# Side-chain swaps in a minibinder for a cyclophilin-like domain

The target is a bacterial cyclophilin TM1367-like domain-containing protein, and its sequence here may cover just one domain. The binding site combines aromatic side chains on strands with neighbouring loops rich in proline and small residues.

Target sequence: MGAPISVELGIIALSGKLNDTLAAKQLELQLPLDITMTRWGDEYYGTLLPPLGEISGEEREVLEVGEIAYWSPGDALCIFFGPTPASQGDEPRAASPVIPLGKVAGDWDALRSFGAKIGAHFSLRKGPVDLEA

Starting binder, 63 residues: QNNYGEEVVVEVKGRKLVFPRVKSDNENKKETRKTLEKYLKEGKLEPEDFFSVFDEAIEKLSQ

Co-folded model of the target and the binder:
């Protein structure tokens, strides 16, 4: 349905898909991108430059492990992988409502061992045929 | 629920931000979010400071 993507966080490789929202399509147009991300509980976030364009859409406060989202007040790209300081229990919870962009999967325990800052590379995932063409 | 006398203060980049104390830890998180969103709109808080100020406010409100 949405575009398949890869996200490299340090040495950790994640893969998944963007959703079909207008915001996710705007992010897709910026790939590939490199972004420095900051840790906040089990969330990494980083300012997207340039920000996504004109965005409206459903916002959520509670996310699933592996969800990518956009926090429009700070033009931030976010990845959730467990509880944050805003959580009321063990759920991933944004500090303020965010627009979900998609979901990725990978070794979350390995990611949780990384520290305050991490380099991230977001890219469209292409098959081997595309790479050989 | 009483904003007078129970407030906490977080200082960031030379500015004092005030956060009301309410009934419970989860309600404090909710009210802190609303207060930070207000400060963002007023230009009194930079987006890059939102998360660290959230943490400090909640830490102080839990005391």
């Amino acid at each position: 349905m949405g575009a398949p993507i890869s996200v490299e966080l340090g040495i950790i490789a994640l893969s998944g898909k963007l959703n079909d929202t207008l915001a996710a399509k705007q992010l897709e147009l910026q790939l590939p991108l490199d972004i420095t991300m900051t840790r906040w509980g089990d969330e990494y976030y980083g300012t997207l430059l340039p920000p996504l364009g004109e965005i409206s859409g459903e916002e959520r406060e509670v996310l699933e492990v592996g969800e990518i989202a956009y926090w429009s007040p700070g033009d931030a790209l976010c990845i959730f992988f467990g509880p944050t300081p805003a959580s009321q229990g063990d759920e991933p919870r944004a500090a303020s409502p965010v627009i979900p962009l998609g979901k990725v999967a990978g070794d979350w325990d390995a990611l949780r061992s990384f520290g305050a800052k991490i380099g991230a590379h977001f890219s469209l995932r292409k098959g081997p045929v595309d790479l050989e063409a | 629920q009483n904003n007078y006398g129970e407030e906490v203060v977080v200082e960031v980049k030379g500015r004092k931000l005030v956060f009301p104390r309410v009934k419970s830890d989860n309600e404090n998180k909710k009210e802190t979010r609303k207060t930070l969103e207000k400060y963002l709109k007023e230009g009194k808080l930079e987006p890059e400071d939102f998360f660290s100020v959230f943490d400090e406010a909640i830490e102080k409100l839990s005391q």

Nothing here is measured: all structures and binding outcomes come from computation. Each design is compared with the baseline, the best design so far.

The starting binder presents two helices. On helix 1, N26 rests against target Q88, and K29 hydrogen-bonds to the backbone of target P85 and S87. Binder R33 forms a salt bridge with target E61, while binder E37 and L40 meet target S96 and W71, respectively. On helix 2, P47, F50, F51 and F54 cover a largely nonpolar patch that includes target W40, Y45 and W71, and binder D55 hydrogen-bonds to W40.

## K29Q, R33A and E37D

With K29Q, R33A and E37D on helix 1, the design ranks lower. Binder Q29 keeps the hydrogen bond to target P85 but loses S87 and A86. Binder A33 gives up the salt bridge to target E61 and only grazes A95, and the shorter D37 no longer hydrogen-bonds to target S96. Lost polar contacts are a likely cause, though no single swap can be blamed.

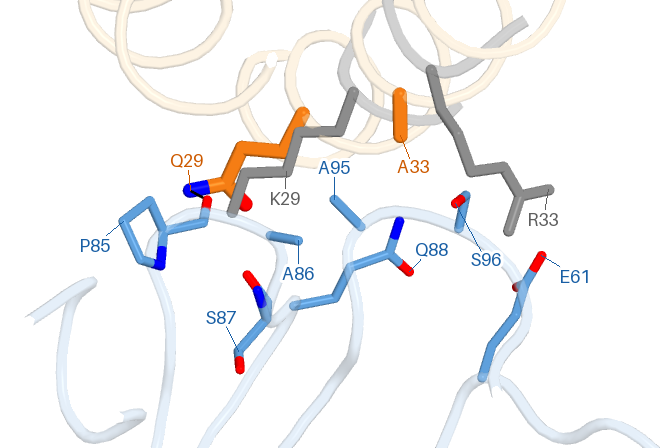
K29Q and R33A near target E61, P85, S87 and S96, with old side chains gray, new ones orange and target residues blue. These views use one predicted model apiece and draw its polar contacts as dashes; only those that persist from model to model count as bonds in the text.

## L40F and D55M

Pairing L40F with D55M makes predicted affinity fall sharply, and the binder has no reliable placement. Phenylalanine adds bulk where binder L40 meets target W71, while methionine cannot reproduce the carboxylate's hydrogen bond to target W40. Either could matter.

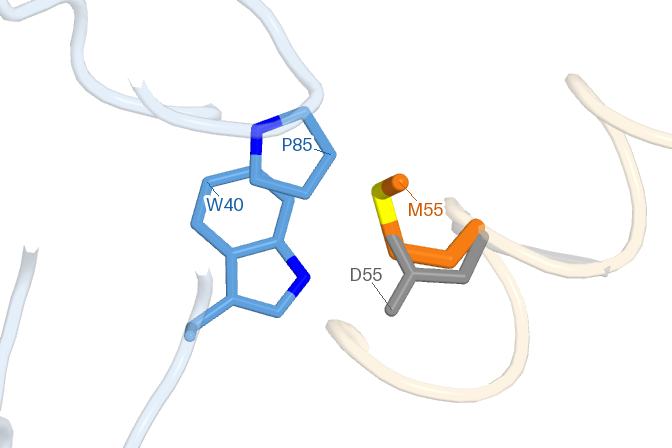
D55M overlaid on the baseline pose, beside target W40 and P85.

## K30E, F51R and D55P

The design carrying K30E, F51R and D55P ranks higher and becomes the baseline. On helix 2, R51 keeps the phenylalanine's contacts with target W40, Y45, W71 and A95, and adds a salt bridge to E43. Arginine suits such a spot because it can lie along aromatic rings while its charged tip reaches an acid.

The other swaps look less helpful: binder E30 sits near the like charge of target E61, and binder P55 loses the hydrogen bond to target W40. The salt bridge plausibly outweighs these costs, but it is not tested alone.

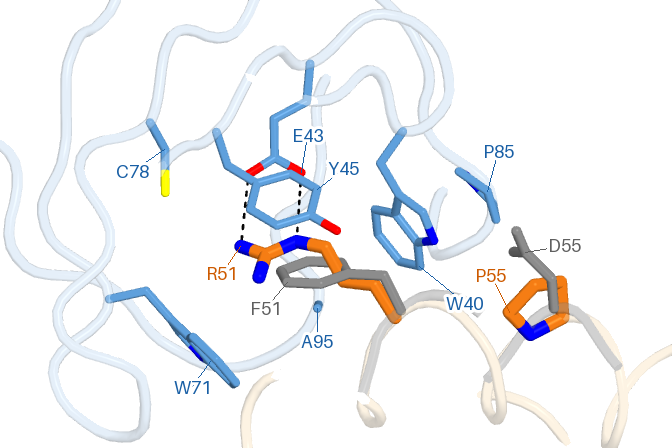
F51R and D55P among target W40, E43, Y45, W71 and P85.

## N26Q, P47V and R51V

The modelled interface deteriorates badly with N26Q, P47V and R51V, leaving no trustworthy pose. In the baseline, binder N26 meets target Q88, and binder P47 nestles against target W71, P73 and G74. Both are altered, and valine at 51 has neither the length nor the charge to pair with target E43.

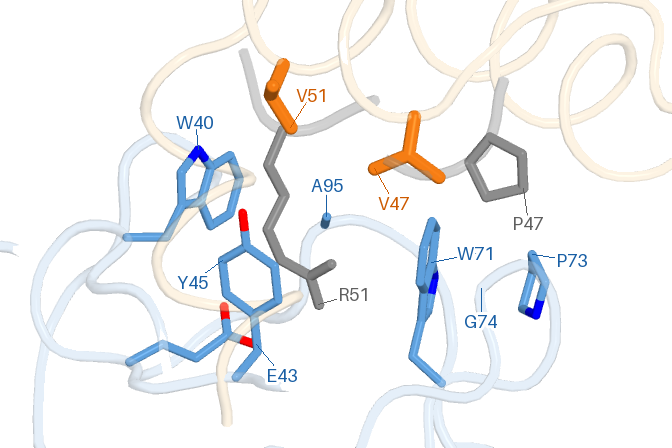
R51V and P47V overlaid on the baseline pose, near target W40, E43, W71 and P73.

## K29R, L40R and F50I

Combining K29R, L40R and F50I gives a design expected to be a much weaker binder, with uncertain docking. Arginine keeps the charge at 29 but changes the group offered to the target backbone at P85 and S87. Position 40 gains a charge near target W71, and position 50 loses the ring that lies against target W71 and A95. Their effects cannot be separated.

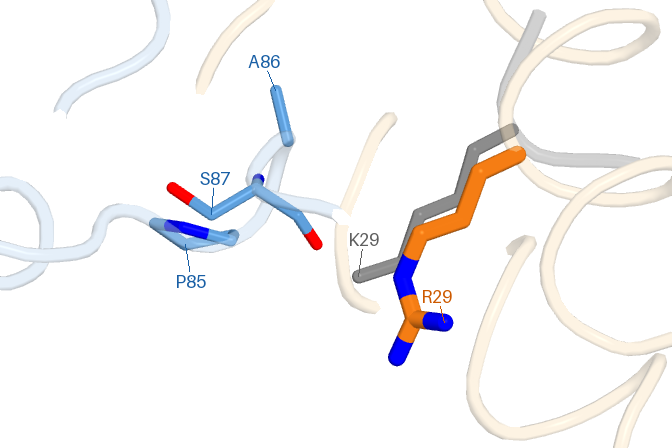
K29R beside target P85, A86 and S87.

## N3Y

N3Y alone ranks far lower, and the complex is no longer modelled with confidence. Binder N3 lies in a loop and has no stable contact with the target, so the contacts do not explain this result.

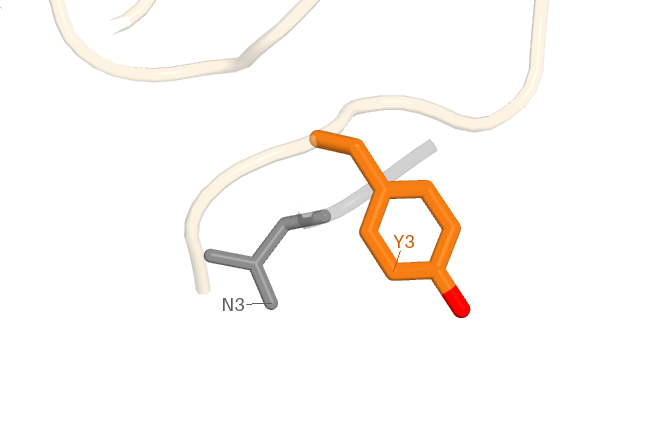
N3Y overlaid on the baseline pose, with no target residue near enough to show.

## E37V and P47D

With E37V and P47D, the binder is predicted to bind much more weakly and finds no dependable pose. Valine shortens the side chain that reaches target S96. Aspartate puts a charge where proline's ring fits against target W71, P73 and G74, close to the target's own D75. That seems a poor setting for an acid, although E37V may contribute too.

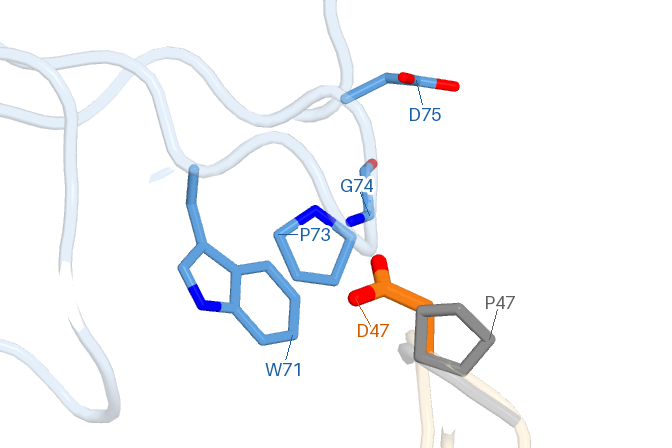
P47D overlaid on the baseline pose, near target W71, P73, G74 and D75.

## L40M

Predicted affinity falls steeply with L40M, and the binder's position becomes uncertain. Binder L40 only brushes target W71 and P73 in this baseline, so those contacts hardly account for the loss. Perhaps branched leucine steadies the binder's own helices better than flexible methionine. This result also suggests that position 40 could have contributed to the earlier losses involving L40F and L40R.

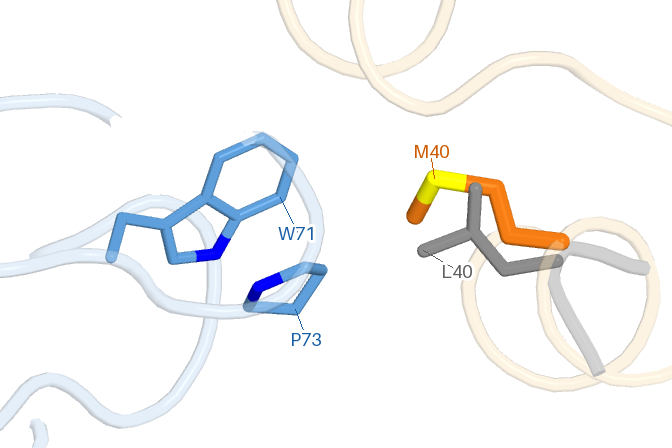
L40M overlaid on the baseline pose, next to target W71 and P73.

## E30L and F54W

The E30L and F54W design ranks far lower, with no convincing arrangement of the two proteins. Leucine removes a like charge near target E61, which might seem useful. Tryptophan, however, enlarges the ring that sits against target W40 and A86. Crowding is one possible explanation, but neither swap is isolated.

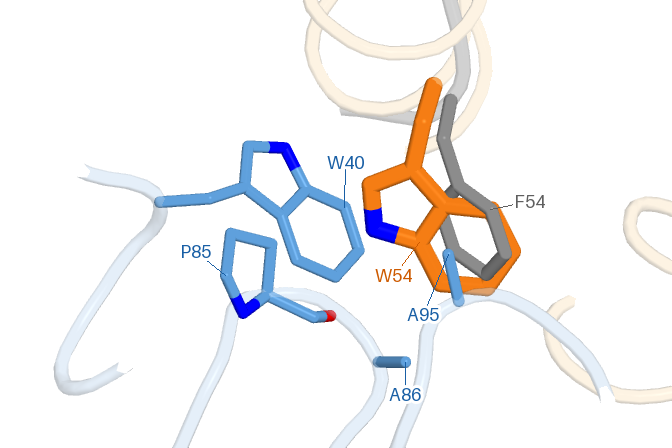
F54W overlaid on the baseline pose, among target W40, P85, A86 and A95.

## V9T and P55D

The modelled interface improves with V9T and P55D, and both carry forward. Binder position 9, on the first strand, makes no steady target contact before or after. Restoring D55 recovers the hydrogen bond and close contact with target W40, whose ring NH is a natural partner for a carboxylate.

Binder F54 also regains target P85, while binder R51 loses its W71 contact and its backbone hydrogen bond to W40. Aspartate is the likelier source of the gain, though V9T cannot be ruled out.

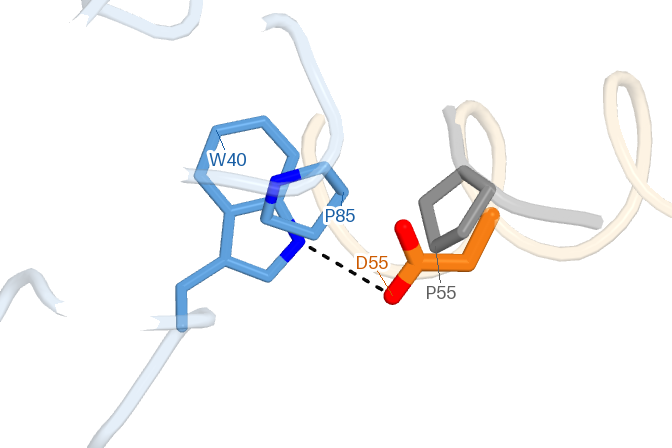
P55D beside target W40 and P85.

## P47L and F54Y

P47L with F54Y is expected to make a far weaker binder, and no pose is well supported. Leucine needs more room than proline against target W71, P73 and G74. Tyrosine adds a hydroxyl to a ring surrounded by target W40, P85 and A86. Either swap may spoil a close nonpolar fit.

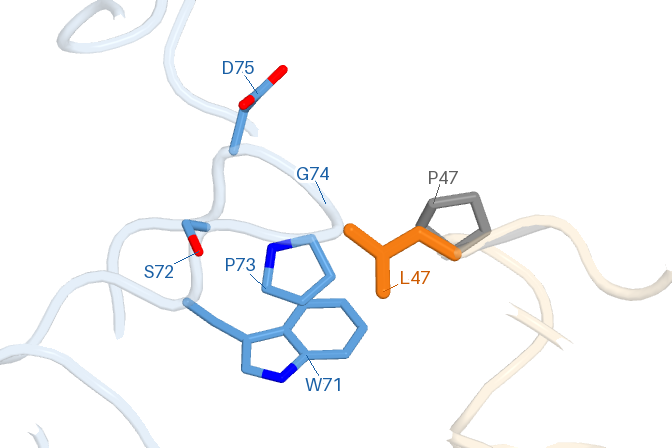
P47L overlaid on the baseline pose, near target W71, P73 and G74.

## E30L, F50E and R51K

Together, E30L, F50E and R51K send predicted affinity far down and leave the docking unresolved. Binder E30 only skims target Q88 in this baseline. F50E looks more disruptive, since it places a charge against target W71 and A95. Lysine at 51 stays positive but lacks arginine's flat tip; this combination cannot tell us whether it would serve alone.

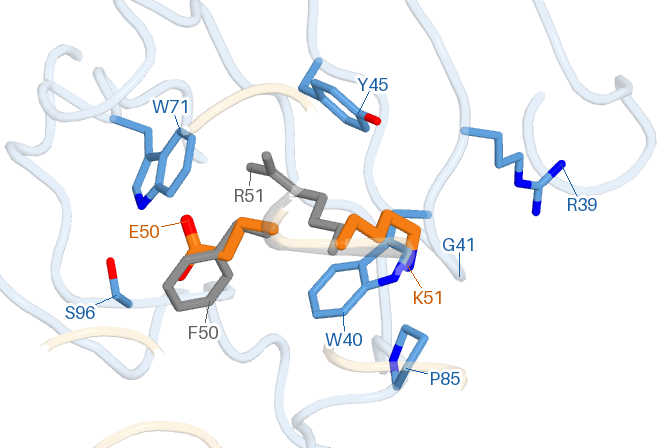
R51K and F50E overlaid on the baseline pose, near target W40, Y45 and W71.

## R15K, E30K and R51P

The design with R15K, E30K and R51P ranks much lower. Binder position 15, on the second strand, stays clear of the target, and position 30 still just grazes target Q88. Binder P51 touches target W40 and Y45 and gains a backbone hydrogen bond to W40, but loses A95 and the E43 salt bridge. Binder D55 also loses its packing against W40. The contacts point to R51P as the probable main cost.

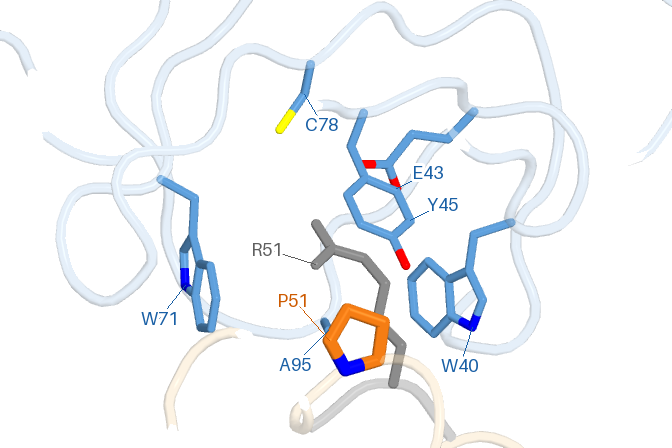
R51P among target W40, E43, Y45 and A95.

## R15K, R51M and D55N

R15K, R51M and D55N cause a large deterioration of the modelled interface, and the pose is doubtful. Binder R15 has no steady target contact to lose. Methionine could cover the target's aromatic rings but cannot form a salt bridge with E43, and neutral asparagine may accept a hydrogen bond from target W40 less strongly. The shares of the loss remain unknown.

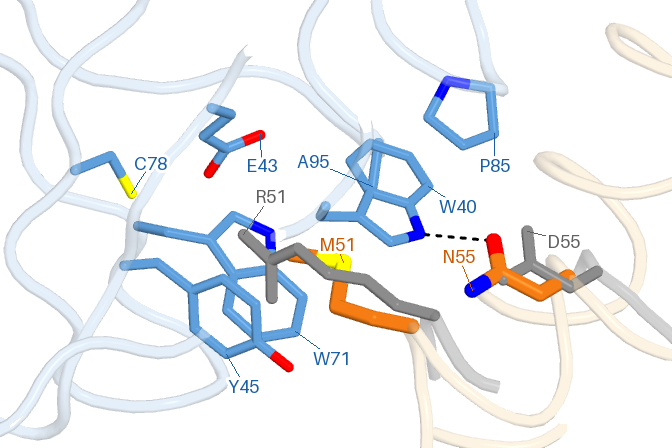
R51M and D55N near target W40, E43, Y45 and P85.

## R51D and F54V

With R51D and F54V, the design is predicted to bind far more weakly and cannot be placed reliably. Aspartate turns the partner of target E43 into a like charge, and valine removes the ring covering target W40, P85 and A86. Repulsion and lost packing may both contribute.

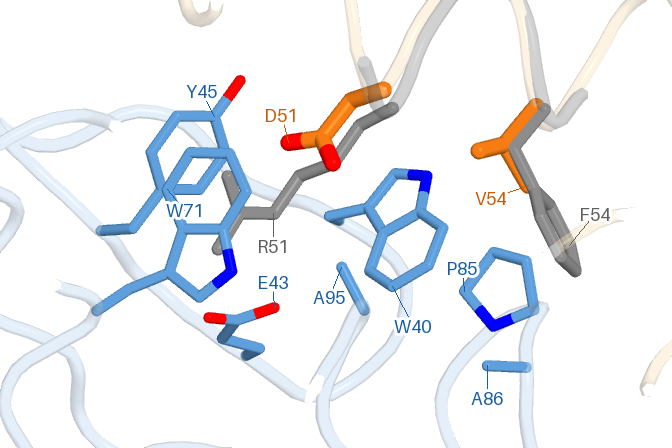
R51D and F54V overlaid on the baseline pose, among target W40, E43, P85 and A86.

## S24T

S24T ranks higher and joins the baseline. Neither serine nor threonine at this binder loop position has a steady target contact. The added methyl group might settle the loop ahead of helix 1, but the interface offers no direct explanation.

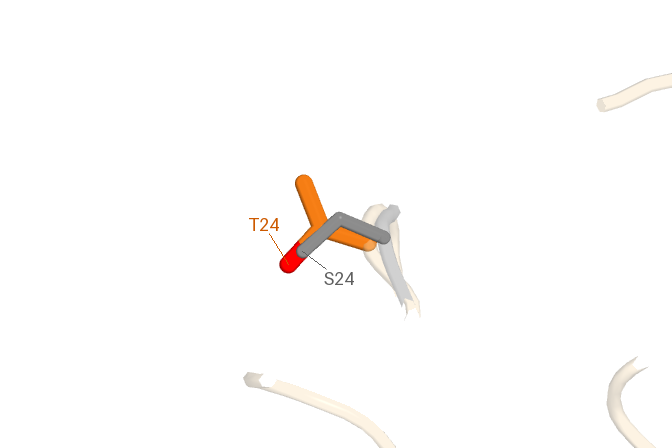
S24T, with no target residue close enough to appear.

## K29V

Predicted affinity falls a long way with K29V. Binder K29 hydrogen-bonds to the backbone of target P85 and S87 and lies against A86, whereas valine keeps none of these contacts. Binder R33 also slips off target A95. This single swap suggests that lysine's reach and its amino group help anchor helix 1.

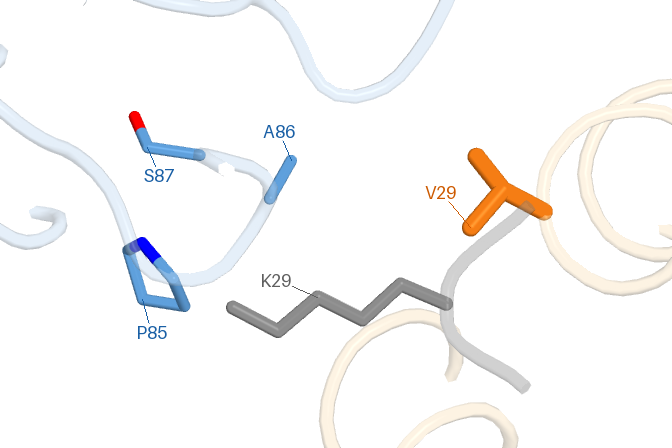
K29V facing target P85, A86 and S87.

## K29L

K29L is expected to give a weaker binder, though the drop is smaller than with valine. Leucine reaches target A86 and Q88, but its side chain cannot donate hydrogen bonds. Packing appears to compensate only partly for the lost bonds to the target backbone.

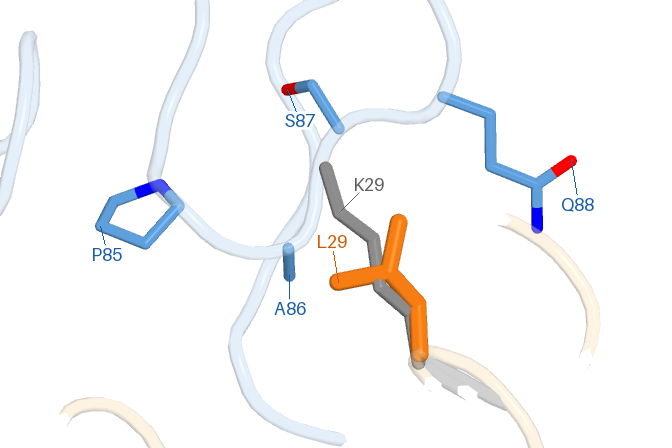
K29L next to target P85, A86, S87 and Q88.

## The best design

The best design carries V9T, S24T, K30E and F51R, with D55 back as it began. It ranks far higher than the start, and its interface is predicted with confidence.

Final sequence: QNNYGEEVTVEVKGRKLVFPRVKTDNENKEETRKTLEKYLKEGKLEPEDFRSVFDEAIEKLSQ

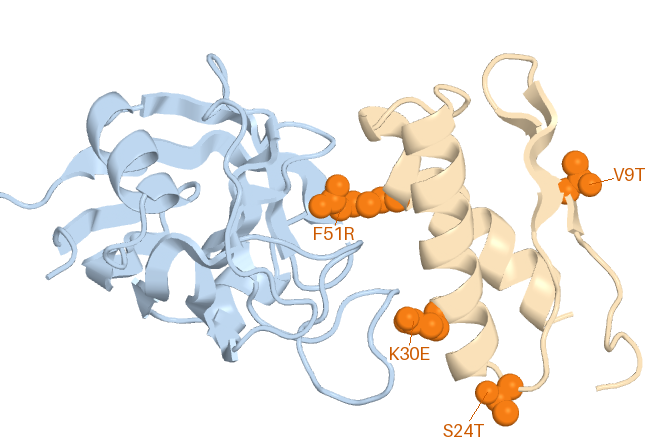
The whole final complex, with the target pale blue, the binder pale orange and side chains that differ from the start as orange spheres.

## What this target wants from a binder

On helix 1, the predictions favor lysine at 29, donating hydrogen bonds to the target backbone at P85 and S87; nonpolar replacements fare worse even on their own. They also support keeping leucine at 40 near target P73, and more tentatively arginine at 33 opposite target E61. Binder E30 remains near that same acid, so its survival does not show that it helps.

On helix 2, they favor compact proline at 47 against target W71, P73 and G74, with phenylalanines at 50 and 54 covering the nonpolar surface around W71 and W40. Arginine at 51 combines packing with a salt bridge to target E43, and aspartate at 55 accepts a hydrogen bond from target W40. These preferences all rest on combined swaps, so they are less certain individually.

The modelled results argue against putting acids at binder 47, 50 or 51, shortening R51, or resizing the ring at 54. Positions away from the target also deserve care, since swaps at binder 3 and 24 shift predicted binding in opposite directions without any evident contact to explain them.